# Nanobody substitutions against a DUF7079 domain-containing protein

The target is a DUF7079 domain-containing protein from Bacteroidota.

Target sequence: MIPSVNIKERTPIWIALSDFYLDTELQDSDFRYIAKTILESPYTFDEIKSINKYEVFPVLQSNLMQPAGEWAGFNEKILIKAITDHLAARNRINTMMISISYARYGWMQEDYWERLEKMYTQMKKDQK

Starting nanobody, numbered sequentially along the chain: QVQLVESGGGLVQAGGSLRLSCAASGSVSSIGAVGWYRQAPGKQRELVAVITSRGEIAYADSVEGRSTISSDNAKNTVYLQLSSLKPEDTAVYYCNALTKLGRRPKDYSEYWGQGTQVTVSS

All structures are modelled, and each effect on binding is a computed judgement of the predicted interface rather than a measurement.

## CDR1 and the CDR3 loop

The first mutant combines G32D and E110D. Binder Gly32 grazes target Trp107, and binder Glu110 forms a salt bridge with target Arg104. The pair is expected to reduce affinity, so the starting design remains the current lead. No reliable pose emerges. Aspartate may crowd position 32 or fall short of the arginine from position 110, but the effects cannot be separated.

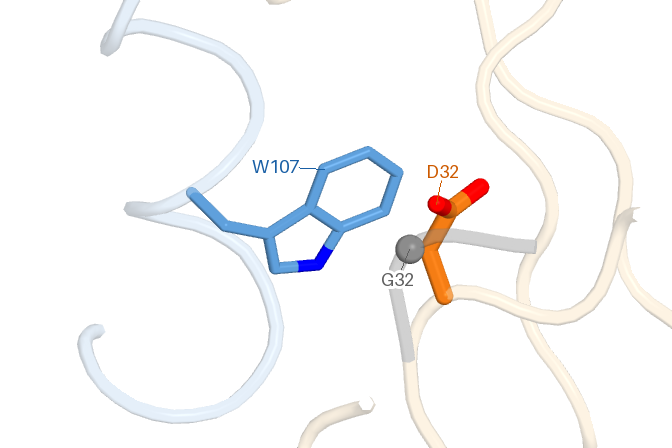
G32D beside target Trp107, with the old side chain in gray, the new one in orange and the target's residues in blue. Each close-up shows one of several predicted models, with close polar atoms joined by dashes; the text counts only contacts that most of the models share.

R104F and P105G alter CDR3, where binder Arg104 hydrogen-bonds to the backbone of target Asp23 and lies against Asp23, Thr24 and Glu25, while binder Pro105 rests on target Met108, Gln109 and Tyr112. Expected affinity is essentially unchanged, and neither substitution is kept. Phe104 meets target Glu25 and Tyr112, Gly105 makes only glancing contact, and binder Lys106 gains a hydrogen bond to the target's Leu60 backbone. Gains and losses may cancel.

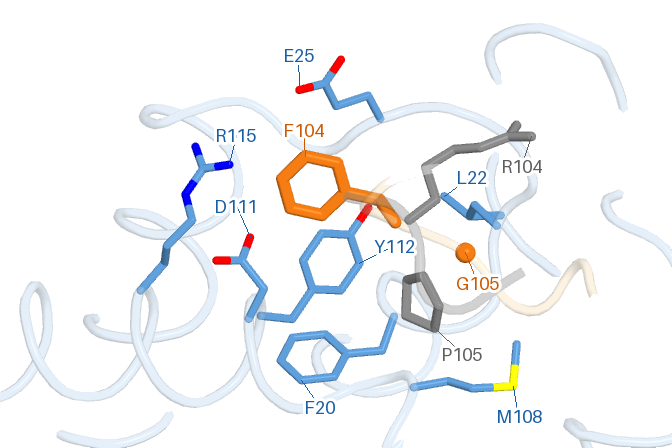
R104F and P105G near target Leu22, Glu25, Met108 and Tyr112.

R104N replaces the same arginine, together with K106F at a lysine that forms a salt bridge with target Asp23. This mutant is expected to enhance affinity and becomes the current lead. Asn104 contacts target Glu25 and hydrogen-bonds to Tyr112, while Phe106 covers target Asp23, Thr24 and Glu25. The ring may bury more surface than lysine did, though this mutant does not isolate its contribution.

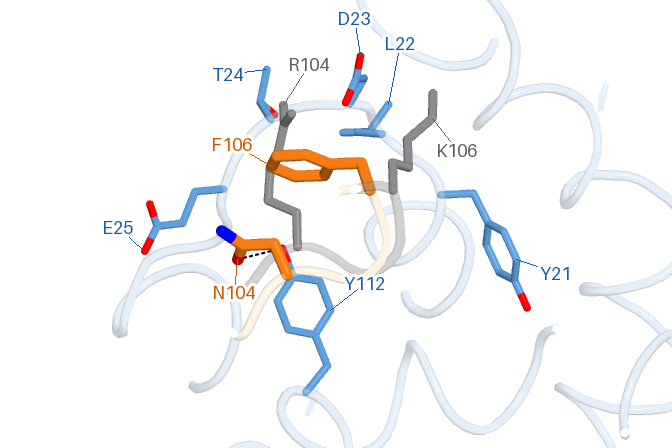
K106F and R104N with target Asp23, Thr24, Glu25 and Tyr112.

G32P puts proline in place of the glycine that skims target Trp107. Affinity is expected to fall, and the current lead stands. The complex cannot be modelled with confidence, perhaps because proline restricts a backbone that needs glycine's freedom.

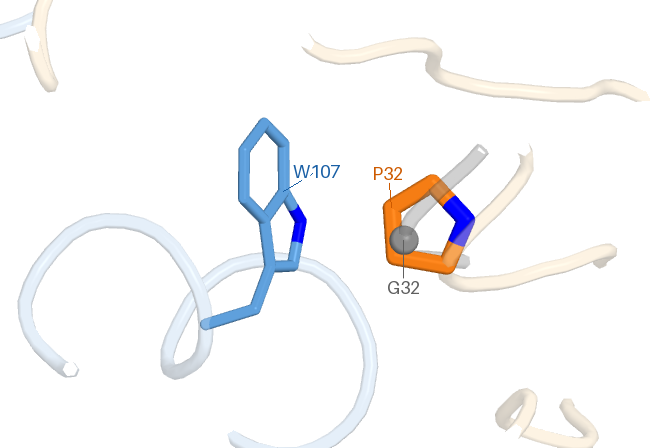
G32P next to target Trp107.

## CDR2 and CDR3 along the target helix

Y59F and G102L change two lightly engaged binder residues: Tyr59 brushes target Ile100, and Gly102 brushes target Asp111. A large reduction in affinity is expected, and both are dropped. The mutant has no dependable pose, and such faint contacts do not explain the size of the loss.

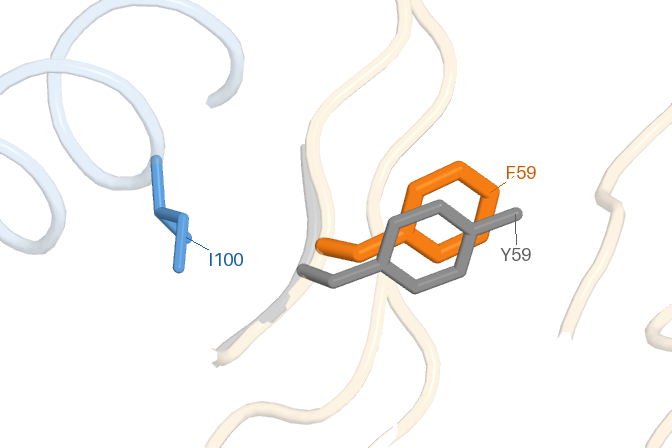
Y59F near target Ile100.

L98V shortens a CDR3 leucine that nestles against target Arg104, Tyr105, Trp107 and Met108. This is expected to reduce affinity sharply, so leucine stays. The placement of the nanobody becomes uncertain. Valine is also hydrophobic, but it branches closer to the backbone and probably cannot fill the same space.

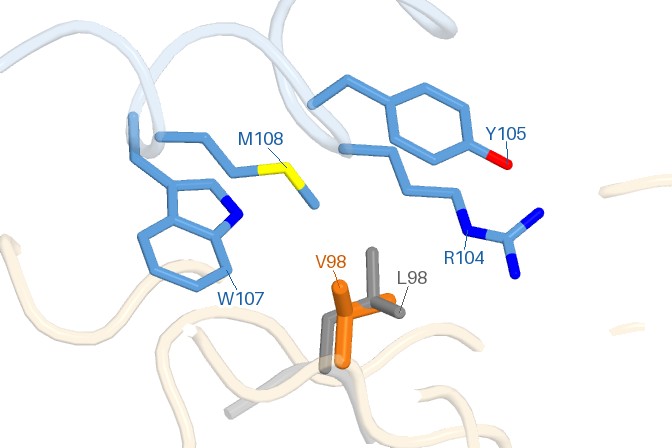
L98V among target Arg104, Tyr105, Trp107 and Met108.

In CDR2, T52N replaces a threonine in marginal contact with target Ala103 and Trp107. The substitution is expected to enhance affinity greatly and joins the current lead. Asn52 hydrogen-bonds to the backbone of target Ala103 and lies against Trp107. Its amide reaches farther than threonine's hydroxyl, which plausibly turns a loose contact into an anchor. Elsewhere, binder Tyr108 gains contact with target Tyr105, while binder Leu98 draws away from target Trp107 and Met108.

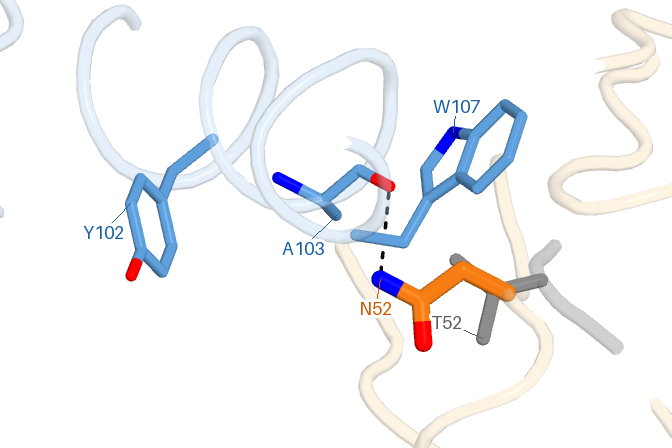
T52N with target Tyr102, Ala103 and Trp107.

The next mutant carries R54S and L98A. Binder Arg54 leans on target Trp107 and forms a salt bridge with target Glu110, and binder Leu98 contacts target Arg104 and Tyr105. Expected affinity drops steeply, leaving the current lead in place. Ser54 makes only a hydrogen bond to target Glu110, Ala98 touches target Trp107 instead of leucine's partners, and binder Ala33 and Val50 lose contact with target Arg104. Both the missing charge and the missing bulk could contribute.

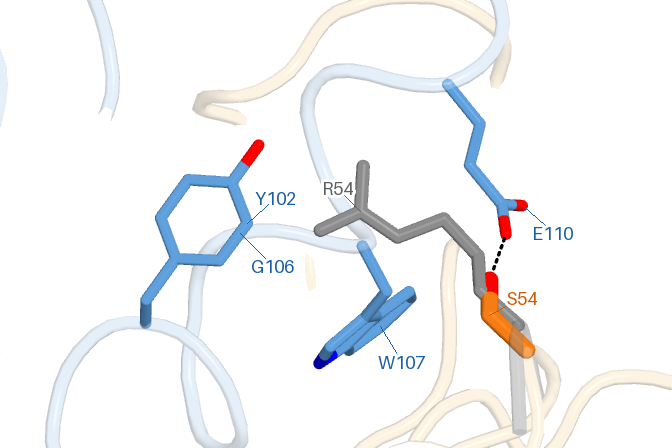
R54S near target Trp107 and Glu110.

N52Y exchanges the asparagine that bonds to the target's Ala103 backbone and rests on Trp107. It is expected to reduce affinity substantially, and Asn52 is retained. No convincing pose is found. Tyrosine is probably too large to offer a hydrogen bond at the distance that suits asparagine.

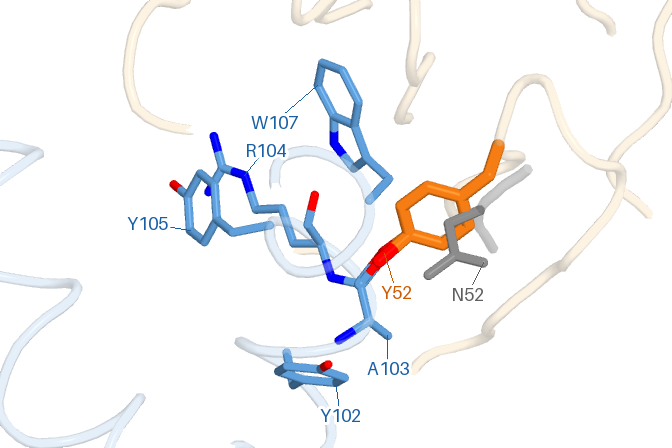
N52Y beside target Ala103, Arg104 and Trp107.

## Around target Arg104 and Trp107

G32A adds one methyl group to the binder glycine at the edge of target Trp107. The expected loss of affinity is large, and the current lead is unchanged. Again the pose is unresolved. Since alanine, proline and aspartate (the last in a double mutant) all fare poorly, this position may lack room for a side chain or need a backbone shape peculiar to glycine.

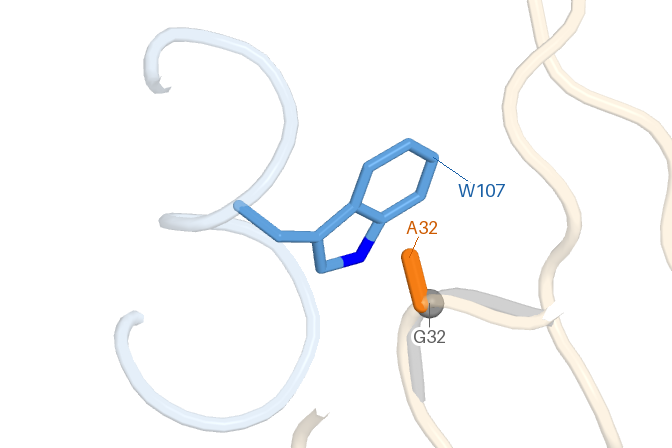
G32A next to target Trp107.

V50S makes a polar residue of the CDR2 valine that sits against target Ala103 and Arg104. It is expected to reduce affinity and is not carried forward. Ser50 scarcely reaches either residue, and the salt bridges from binder Arg54 to target Glu110 and from binder Asp61 to target Arg92 disappear, although binder Lys100 gains one with target Asp111. Valine likely provides a better nonpolar fit against the alanine methyl and the arginine's aliphatic stem.

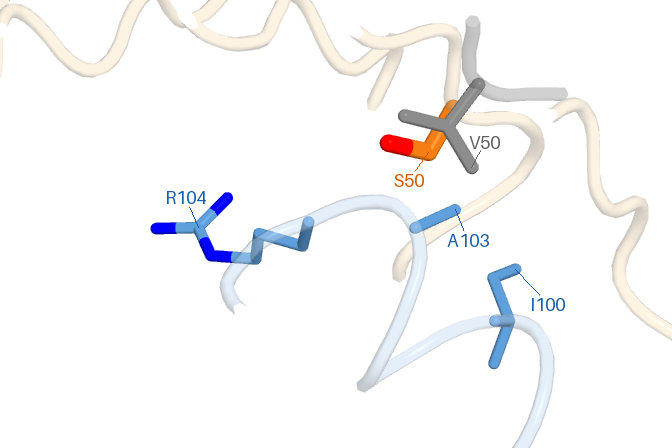
V50S with target Ile100, Ala103 and Arg104.

L98E introduces a negative charge where binder Leu98 meets target Arg104 and Tyr105. Affinity is expected to fall markedly, so the current lead holds. The model settles on no trustworthy arrangement. Despite the nearby arginine, burying a carboxylate is probably costly. Together with the valine and alanine mutants, this suggests a need for both leucine's reach and its nonpolar character.

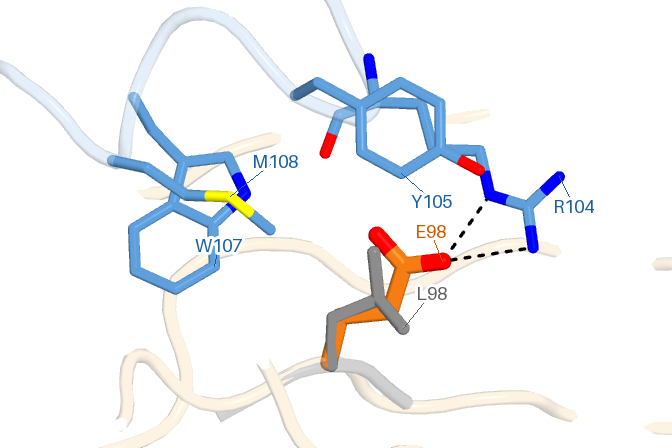
L98E among target Arg104, Tyr105, Trp107 and Met108.

N96G and K100P both lie in CDR3. Binder Asn96 hydrogen-bonds to target Arg104, while binder Lys100 lies along target Trp107 and bonds to the Met108 backbone. Together they are expected to reduce affinity greatly, and neither is adopted. The nanobody takes a different pose, with Gly96 making no lasting contact and Pro100 against target Met97. Losing two hydrogen bonds while altering loop flexibility may undo the original docking.

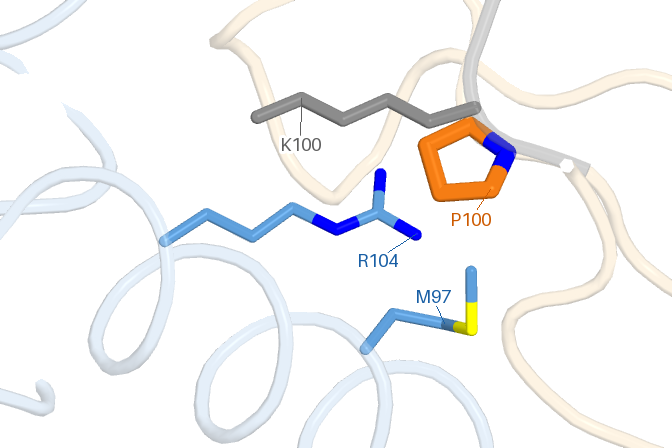
K100P with target Met97 and Arg104, shown with the old binder laid onto the new pose.

## The CDR2 edge and CDR3 tip

E56N replaces a binder glutamate that only skirts target Tyr102 and Ala103. It comes with N104R, which restores the original arginine in place of an asparagine that has no persistent target contact in the current lead. The combination is expected to enhance affinity and becomes the current lead. Asn56 makes no stable contact, but binder Arg104 again bonds to the target's Asp23 backbone and lies against Asp23 and Thr24. Binder Leu98 and Lys100 also close on target Met108. Arginine's reach into this acidic loop is a plausible explanation, although removing the charge at position 56 may matter too.

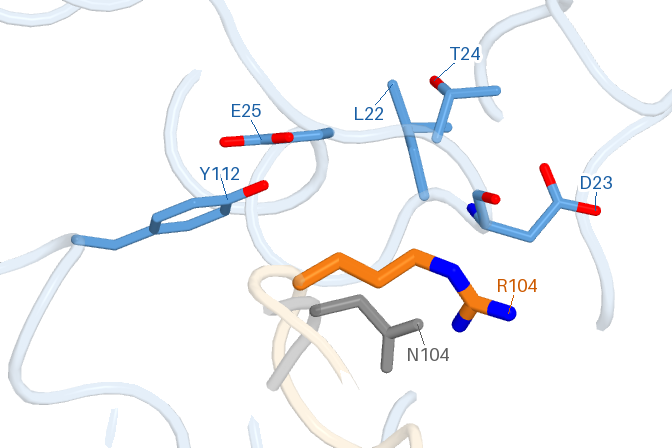
N104R against target Asp23, Thr24 and Glu25.

A33R and P105L enlarge two binder residues: Ala33, which fits against target Arg104 and Trp107, and Pro105, which rests on target Gln109 and Tyr112. Much lower affinity is expected, and both are discarded. No well-defined complex results. Arg33 would bring bulk and like charge close to target Arg104, and Leu105 may reshape the loop, but their roles are not separated.

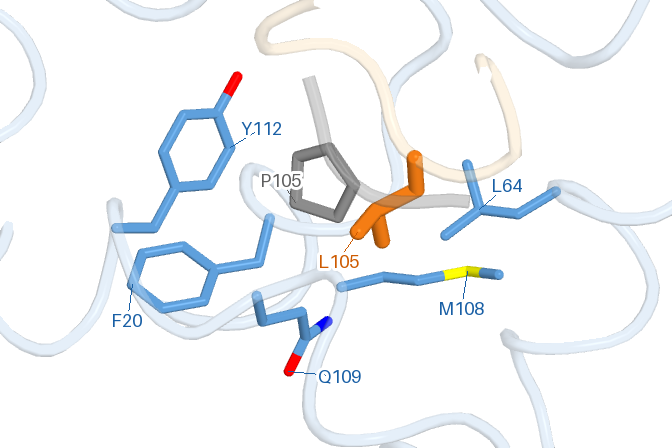
P105L near target Met108, Gln109 and Tyr112.

## What the target asks of a binder

The best design overall carries T52N, E56N and K106F relative to the start. Its interface is predicted with confidence, and its expected affinity is much higher than that of the starting nanobody.

Final sequence: QVQLVESGGGLVQAGGSLRLSCAASGSVSSIGAVGWYRQAPGKQRELVAVINSRGNIAYADSVEGRSTISSDNAKNTVYLQLSSLKPEDTAVYYCNALTKLGRRPFDYSEYWGQGTQVTVSS

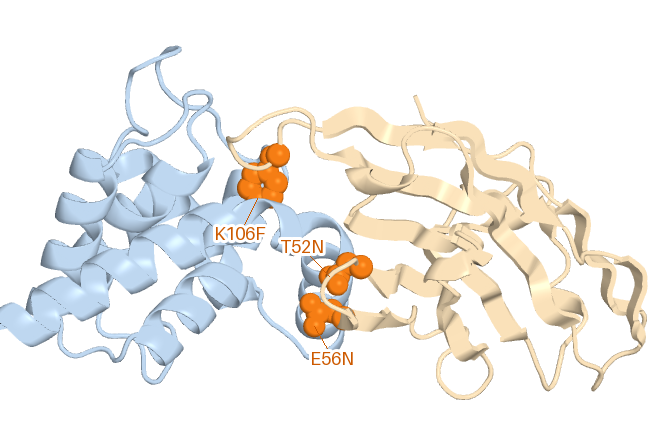
The whole final complex, with the target in pale blue, the binder in pale orange and side chains that differ from the start as orange spheres.

The predictions favor a binder that surrounds target Arg104 and Trp107. Binder Tyr37, Asn96 and Glu110 supply hydrogen bonds and a salt bridge to the arginine, while Ala33, Val50 and Leu98 give it nonpolar walls. Binder Ala33, Asn52 and Lys100 flank the tryptophan. Single substitutions most clearly support glycine at 32, valine at 50, leucine at 98 and, at 52, a compact amide that reaches the target's Ala103 backbone.

Beyond this core, the favored design places binder Arg54 against target Glu110, and binder Arg103 and Arg104 against the target's Asp23–Glu25 loop. Binder Phe106 now sits among target Tyr21, Phe57, Gln61, Tyr105, Met108 and Gln109, a setting suited to an aromatic ring, although that substitution is never tested alone.

The predictions disfavor replacing Gly32, a small polar residue at 50, a bulky ring at 52, and a shorter or charged side chain at 98. The paired substitutions also suggest caution in enlarging binder Ala33 or Gly102, or removing the polar contacts of Arg54, Asn96, Lys100 and Glu110.